# A two-helix minibinder against a Desulfobacteraceae hydrogenase

The target is a hydrogenase protein from Desulfobacteraceae, possibly a single domain of it. The site of interest comprises a short strand, neighboring helices and several loops, and it mixes hydrophobic and charged side chains.

Target sequence: MKKLLVLGVGNILMQDEGIGIHAINELWKEKENWKDADVDFIDGGTFTQDIFYLFEGYENVLVLDIVRANQAPGSIFALEENQLRKNKKQMLSLHDIDLLDSLGMAQMRGHRPYLKVVGIEPATIDWGTELTPPLAAVLPDYLRIVRRHIHDLLGSSGTV

The binder has 64 residues, arranged as two helices joined by a loop.

Starting sequence: SFSYMVRKFELRTLKRQKEQLEKLLERLKSSDDGNEQKIKTVEEYIEYLEKKIKEIEKEIEELQ

This is the structural model for those sequences.
Amino acid sequence: MKKLLVLGVGNILMQDEGIGIHAINELWKEKENWKDADVDFIDGGTFTQDIFYLFEGYENVLVLDIVRANQAPGSIFALEENQLRKNKKQMLSLHDIDLLDSLGMAQMRGHRPYLKVVGIEPATIDWGTELTPPLAAVLPDYLRIVRRHIHDLLGSSGTV
Amino acid sequence: SFSYMVRKFELRTLKRQKEQLEKLLERLKSSDDGNEQKIKTVEEYIEYLEKKIKEIEKEIEELQ
């Protein structure tokens, strides 16, 4: 069983809805820095219904997606599963709601990872392959925060 | 093995995304709407996906 899956979800054709995919692509450029770490970086795209097979093999899943919290565009949030379930209708994309359903399927198959979402408030979701200027401007900060969570998750369960 | 299953899933996901982008690229190129920047961006993502796909295919071969 591996330690961590970092999963980008979203639609790269729809501006800020692609933030998780943009982030995964940036992390892939850094893969030599992660070659000895027990982590996988996966572009999940919009196919979150088929993802439950992956959950069986990881202790932790870190999801990168948009999160709607009625904050300024580019605001960044780290949410754990119980926070997501209490607020799912208000905060989560449709992709993240499907992801929570996939956790239920993984549990029925005998294993369910610990889930965390590091999300970002979108500015605009419309046709386009590029992030809006507000999100493009904060992408470096988003990645810095994501890398911190990756390091924390890689170190958090080594003794227990 | 689980590693083999993970790499096969990853490969399918990337190939589907590349195919979607190739269809988008075809539409952008067939339009006279001045899509030069969009075309460049989509081509860069396709090239990146192709590189990633080749790396994963190599890993799958090593697991067999």
């Amino acid at each position: 069983m591996k330690k961590l899956l970092v999963l980008g979800v979203g639609n790269i054709l729809m501006q800020d809805e692609g933030i998780g995919i943009h982030a995964i692509n940036e992390l892939w450029k850094e893969k030599e820095n992660w070659k000895d770490a027990d982590v996988d970086f996966i572009d999940g795209g919009t196919f979150t219904q088929d993802i439950f097979y992956l959950f069986e093999g990881y202790e932790n899943v870190l999801v990168l997606d948009i999160v709607r919290a009625n904050q300024a565009p580019g605001s960044i949030f780290a949410l754990e599963e119980n926070q997501l379930r209490k607020n799912k209708k208000q905060m989560l994309s449709l992709h993240d709601i499907d992801l929570l359903d996939s956790l239920g399927m993984a549990q029925m198959r005998g294993h369910r990872p610990y889930l965390k979402v590091v999300g970002i408030e979108p500015a605009t979701i419309d046709w386009g392959t590029e992030l809006t200027p507000p999100l493009a401007a904060v992408l470096p900060d988003y990645l810095r925060i994501v890398r911190r969570h990756i390091h924390d998750l890689l170190g958090s369960s080594g003794t227990v | 093995s689980f590693s083999y299953m993970v790499r096969k899933f990853e490969l399918r996901t990337l190939k589907r995304q590349k195919e979607q982008l190739e269809k988008l690229l075809e539409r952008l190129k067939s339009s006279d709407d001045g899509n030069e920047q969009k075309i460049k961006t989509v081509e860069e993502y396709i090239e990146y996906l192709e590189k990633k796909i080749k790396e994963i295919e190599k890993e799958i071969e090593e697991l067999q």

Every structure and binding outcome described here comes from a model's prediction, and none from measurement. Each candidate makes one or two changes to the best design so far, beginning with a starting binder that has no reliable placement on the target.

## The strand and its flanking helices

The first candidate makes the change Glu10His in the binder's first helix, and computed binding goes up sharply. The binder now has a defined position, with His10 lying against target Trp28, Ile42 and Asp43 and hydrogen bonding to the Asp43 backbone. Glutamate was probably a poor neighbor for that aspartate, whereas histidine offers a compact ring that can both pack and hydrogen bond. His10 is carried forward.

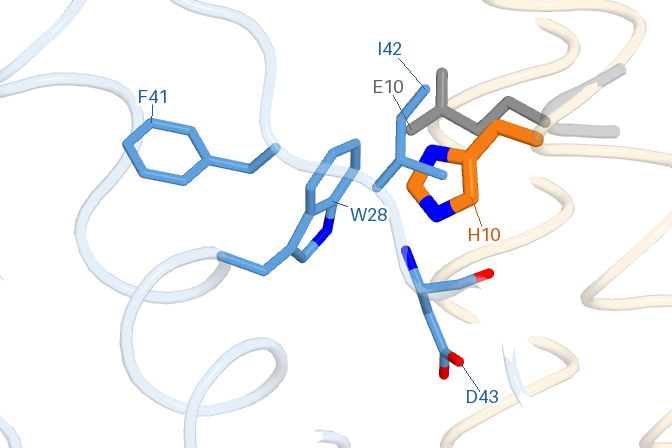
Glu10His beside target Trp28, Phe41, Ile42 and Asp43, with the old side chain gray, the new one orange and the target's residues blue. Dashes in these pictures mark polar contacts in a single prediction; some don't hold up in repeat predictions, and the text doesn't count them.

His10Asn with Gly34Lys comes out far behind in the prediction. The binder can no longer be placed with confidence. Gly34, in its loop, had no consistent target contact, so suspicion falls on asparagine lacking the histidine ring, although losing a flexible glycine could also strain the turn.

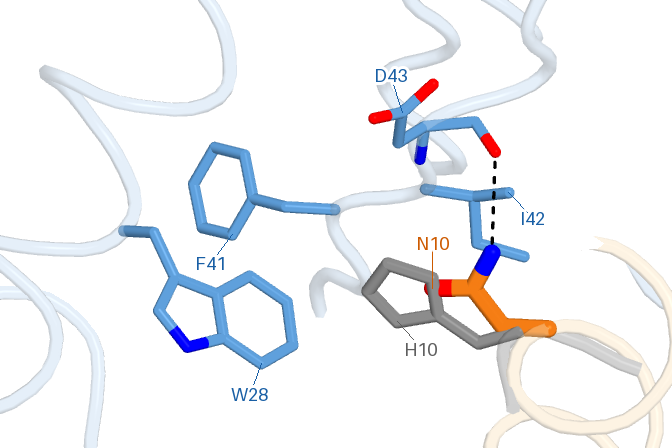
His10Asn near target Trp28, Phe41, Ile42 and Asp43.

With Arg12Leu and Leu28Tyr, computed binding goes up by a wide margin. Arg12 hydrogen bonded to target Tyr53, while Leu12 only grazes target Phe47, and neither residue at binder position 28 holds a steady contact at this stage. Elsewhere, binder Thr13 gains packing against Phe47, and contacts with target Lys2, Asn25 and Trp127 drop away. These contacts do not readily explain the gain, and both changes are kept.

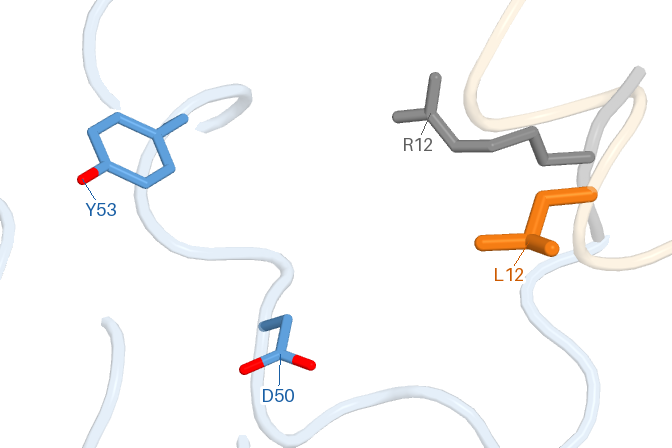
Arg12Leu with target Asp50 and Tyr53.

The next candidate pairs Val6Tyr with Phe9Tyr and falls far behind in the prediction. Val6 sat against target Ile42 and Leu54, and Phe9 against Ile51 and Leu54; with two tyrosines, no dependable complex emerges. This hydrophobic patch probably cannot accommodate the extra bulk or satisfy buried hydroxyls.

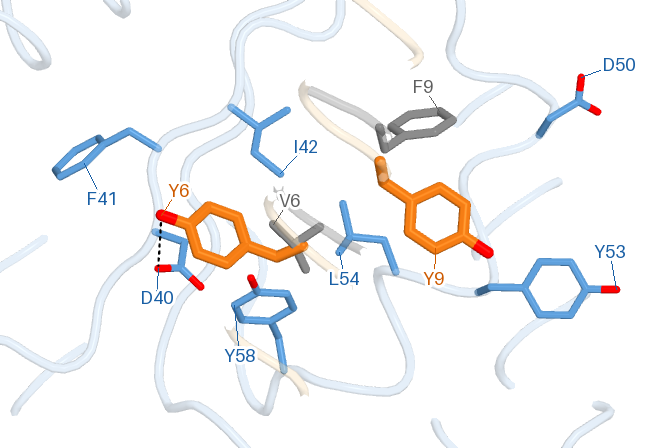
Val6Tyr and Phe9Tyr among target residues including Ile42, Tyr53, Leu54 and Tyr58.

Gln17Leu and Glu55Asp together send computed binding steeply down. Gln17 hydrogen bonded to target Asp43, and Glu55, on the second helix, formed a salt bridge with target Lys31. The binder's position is now uncertain. Leucine cannot make that hydrogen bond and aspartate has less reach, so either change could be responsible.

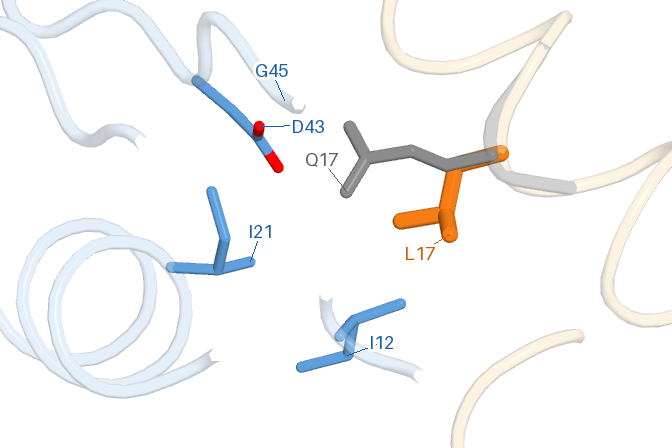
Gln17Leu, laid onto the earlier design's pose, with target Ile12, Ile21, Asp43 and Gly45.

## Around target Trp28 and Asp43

Ile56Leu, on its own, comes out far behind in the prediction. Ile56 rested on target Trp28, which leucine hardly reaches. Binder Met5 also loses target Tyr53, although Lys52 gains a hydrogen bond to target Asn25. Since isoleucine and leucine are the same size, the placement of the branch seems to matter for meeting the indole ring.

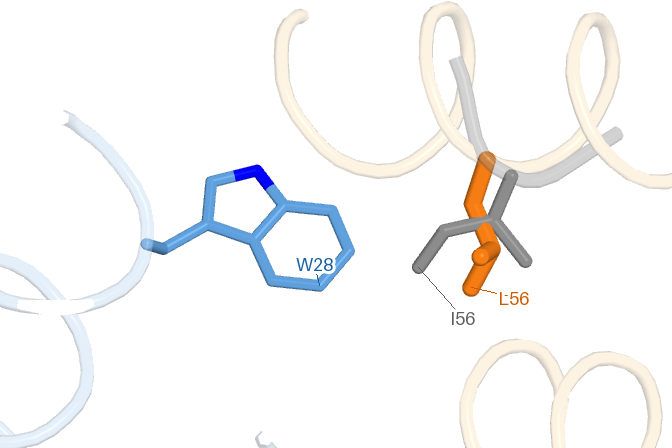
Ile56Leu next to target Trp28.

When Phe2Tyr is combined with His10Tyr, computed binding goes down heavily. Phe2 lay against target Leu54, Gly57 and Tyr58, and His10 spanned Trp28 and the strand, but this candidate finds no convincing placement. A plausible cause is that tyrosine is too long to reproduce histidine's backbone hydrogen bond, though the new hydroxyl at position 2 may contribute.

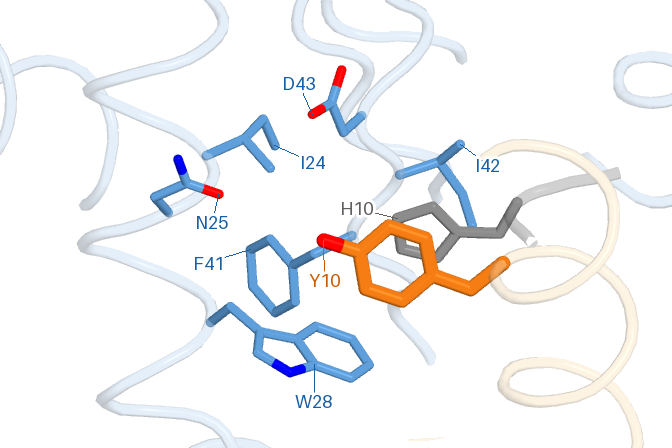
His10Tyr among target residues including Asn25, Trp28, Ile42 and Asp43.

Thr13Gly plus Gln17Asn also lands far behind in the prediction, with no settled binding mode. Thr13 hydrogen bonded to the backbone of target Asp43 and touched Gly44 and Phe47, while Gln17 bonded to the same aspartate. Glycine removes a side chain and tends to destabilize helices, and asparagine is shorter than glutamine, so both links to Asp43 may suffer.

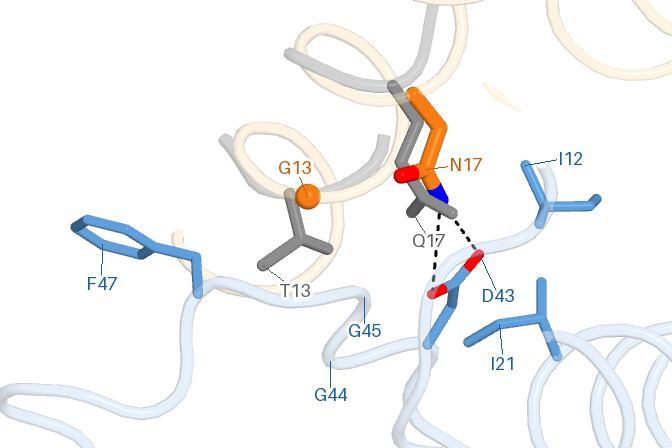
Thr13Gly and Gln17Asn with target residues including Ile12, Asp43, Gly44 and Phe47.

Tyr48Leu leaves computed binding about level. Leucine gives up tyrosine's hydrogen bond to target Asn25 but still packs there, and it also reaches Trp28. Binder Lys52 picks up a bond to Asn25, while His10 and Ile56 lose target Trp28 and Leu21 loses target Leu13. The gains and losses appear to cancel, and the change is not kept.

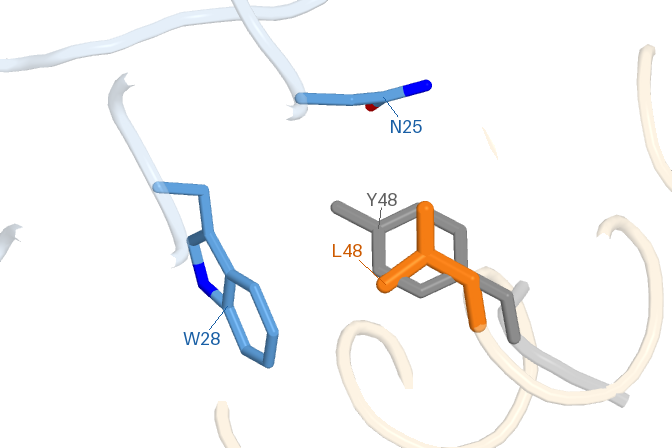
Tyr48Leu beside target Asn25 and Trp28.

## The loops and edges of the site

The candidate with Gln20Tyr and Leu21Met comes out far behind in the prediction. Both original residues leaned on target Leu13, and after the changes the complex is poorly defined. A bulky ring and a longer, more flexible chain may fit this loop badly, but their effects cannot be separated.

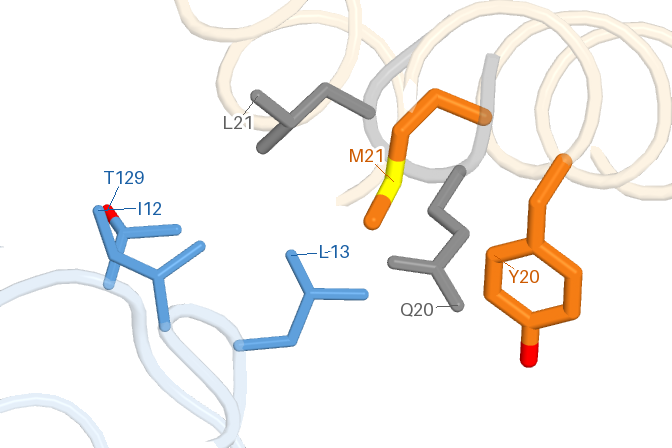
Gln20Tyr and Leu21Met near target Ile12, Leu13 and Thr129.

Phe2His with Thr41Ser finishes roughly even in the prediction. His2 still lies against target Gly57 and Tyr58, and it trades packing on Leu54 for hydrogen bonds to the Leu54 and Gly57 backbones. Ser41 retains threonine's hydrogen bond to target Glu130 without the packing, and binder Gln17 gains contact with target Ile12. Polar contacts may be compensating for lost nonpolar ones. Neither change is adopted.

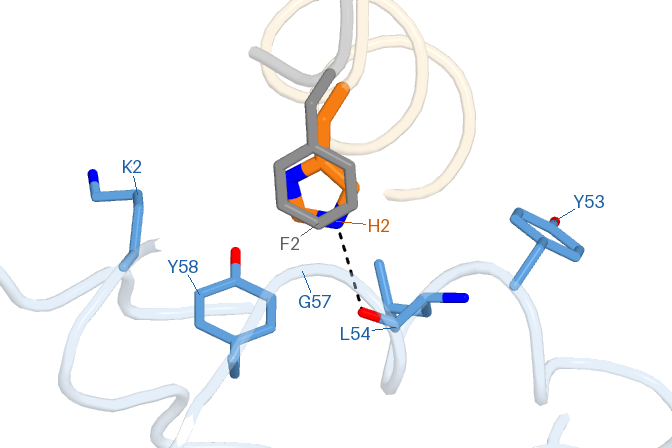
Phe2His with target Lys2, Tyr53, Leu54, Gly57 and Tyr58.

Computed binding goes down sharply with Thr41Arg and Lys52Gly. Arg41 replaces the hydrogen bond to target Glu130 with a salt bridge, but Gly52 scarcely meets target Trp28, against which the lysine packed. Binder Leu21 moves from target Leu13 to Ile12, Gln17 also reaches Ile12, and Tyr48 reaches target Lys29. Uncovering the tryptophan and putting glycine in a helix probably outweigh these additions, though the arginine is not tested alone.

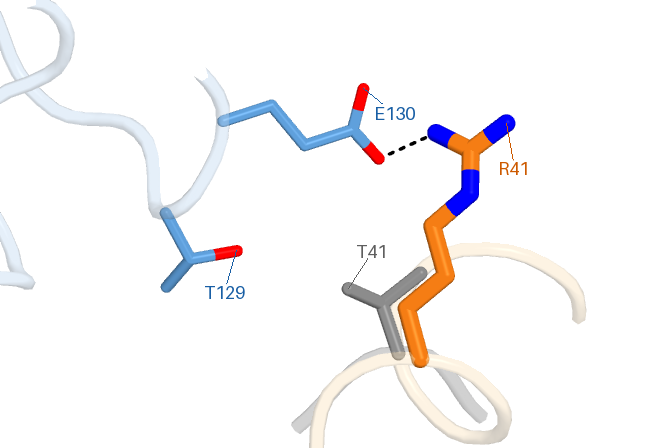
Thr41Arg beside target Thr129 and Glu130.

The single change Gln20Asn puts the design far behind in the prediction. Glutamine packed against target Leu13, whereas asparagine, one methylene shorter, only brushes it. Binder Leu24 gains contacts with target Leu13 and Trp127, and Tyr48 bonds to the target Asn25 backbone, without making up the difference. Side-chain reach appears to matter at position 20.

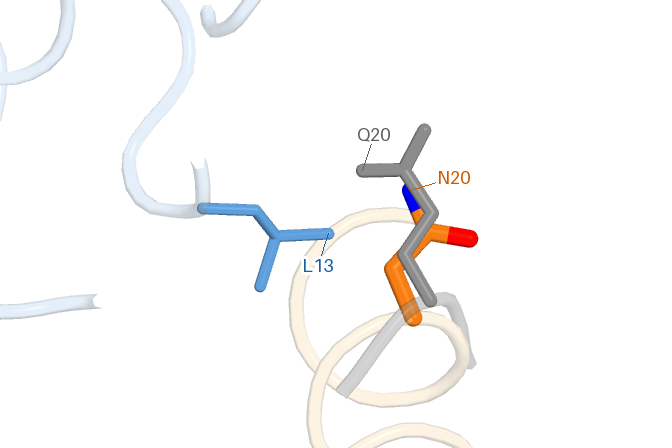
Gln20Asn next to target Leu13.

With His10Asn and Thr13Asn, computed binding goes down a long way, and the binder has no trustworthy position. Both original residues hydrogen bonded to the backbone of target Asp43 while packing on its surroundings. Asparagine can also hydrogen bond, which suggests that the strand needs a particular shape as well as a polar group.

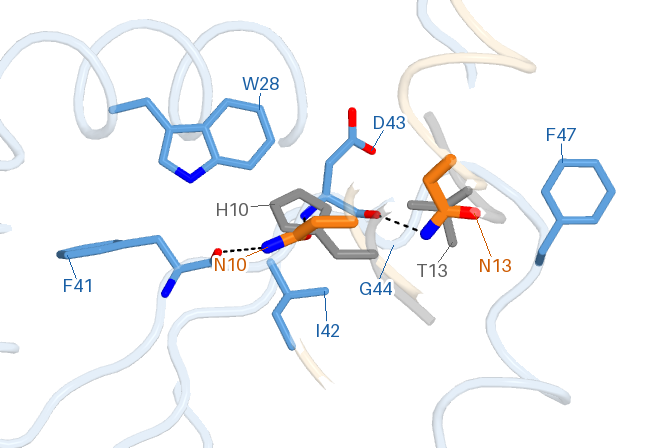
His10Asn and Thr13Asn among target residues including Trp28, Ile42, Asp43 and Phe47.

Leu24Ala with Tyr48Phe comes out ahead in the prediction. Leu24 only skimmed target Leu13 and Thr129, while Ala24 sits against Trp127. Phe48 loses the hydrogen bond to target Asn25 but packs across Asn25, Trp28 and Lys29. Binder Gln17 and Leu21 gain target Ile12, and Arg27 gains Trp127, as Leu21 leaves target Leu13 and Thr41 stops packing on Glu130. The smaller alanine may let the first helix settle closer, and phenylalanine may lie more freely without a hydroxyl to satisfy. The credit belongs to the pair, and both are carried forward.

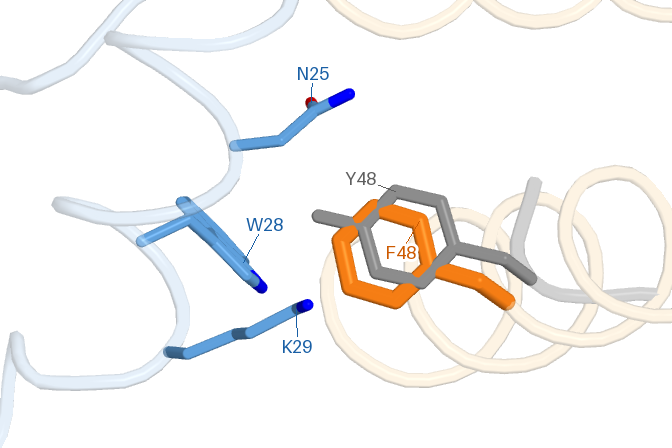
Tyr48Phe with target Asn25, Trp28 and Lys29.

After Met5Phe, computed binding is essentially unchanged. Phenylalanine keeps methionine's contact with target Tyr53 and adds Leu54, while binder Phe9 loses target Gly44. The ring seems to redistribute packing without improving it, so Met5 stays.

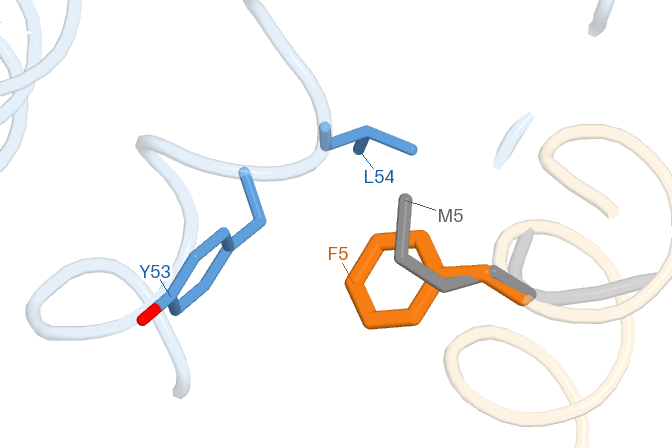
Met5Phe beside target Tyr53 and Leu54.

## The whole interface

The best design overall carries Glu10His, Arg12Leu, Leu24Ala, Leu28Tyr and Tyr48Phe. It comes out far ahead of the start in the prediction, with a confidently modelled interface.

Final sequence: SFSYMVRKFHLLTLKRQKEQLEKALERYKSSDDGNEQKIKTVEEYIEFLEKKIKEIEKEIEELQ

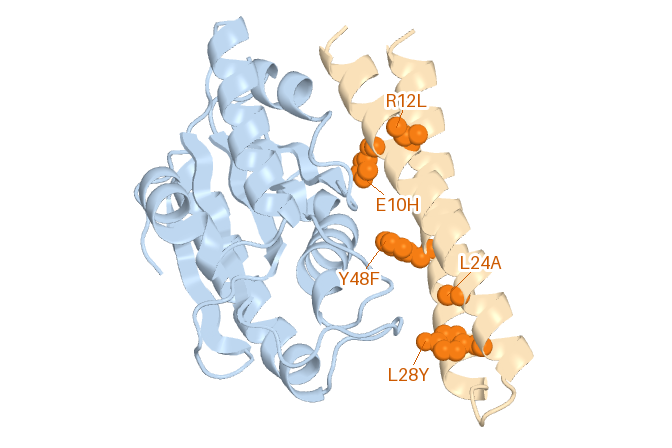
The final complex, with the target pale blue, the binder pale orange and the side chains that differ from the start as orange spheres.

The predictions favor a binder that meets target Asp43 with well-placed polar groups. Binder His10 and Thr13 hydrogen bond to its backbone, and Gln17 adds another bond to that residue. The evidence is clearest for histidine at position 10, the only gain traced to a single change. Next to this polar center, the predictions favor nonpolar side chains at binder positions 5, 6 and 9, covering target Ile42, Phe47, Ile51, Tyr53 and Leu54. Position 5 accepts methionine or phenylalanine, and nearby position 2 appears to accept phenylalanine or histidine.

On the second helix, the favored arrangement surrounds target Trp28 with Phe48, Lys52 and the beta-branched Ile56, while Glu55 pairs with target Lys31. Position 48 does not seem to need a hydroxyl. At the loops, binder Gln20 and Leu21 cover target Leu13 and Ile12, and the small Ala24 joins Arg27 against target Trp127. Binder Tyr28, which had no steady contact when introduced, now packs on target Trp127 and Thr129 and hydrogen bonds to the latter.

The predictions argue most directly against glutamate at position 10, asparagine at 20 and leucine at 56. With less certainty, because the changes came in pairs, they also disfavor tyrosines at 6 and 9, glycines at helical contact positions, and replacements for the residues that hydrogen bond to target Asp43.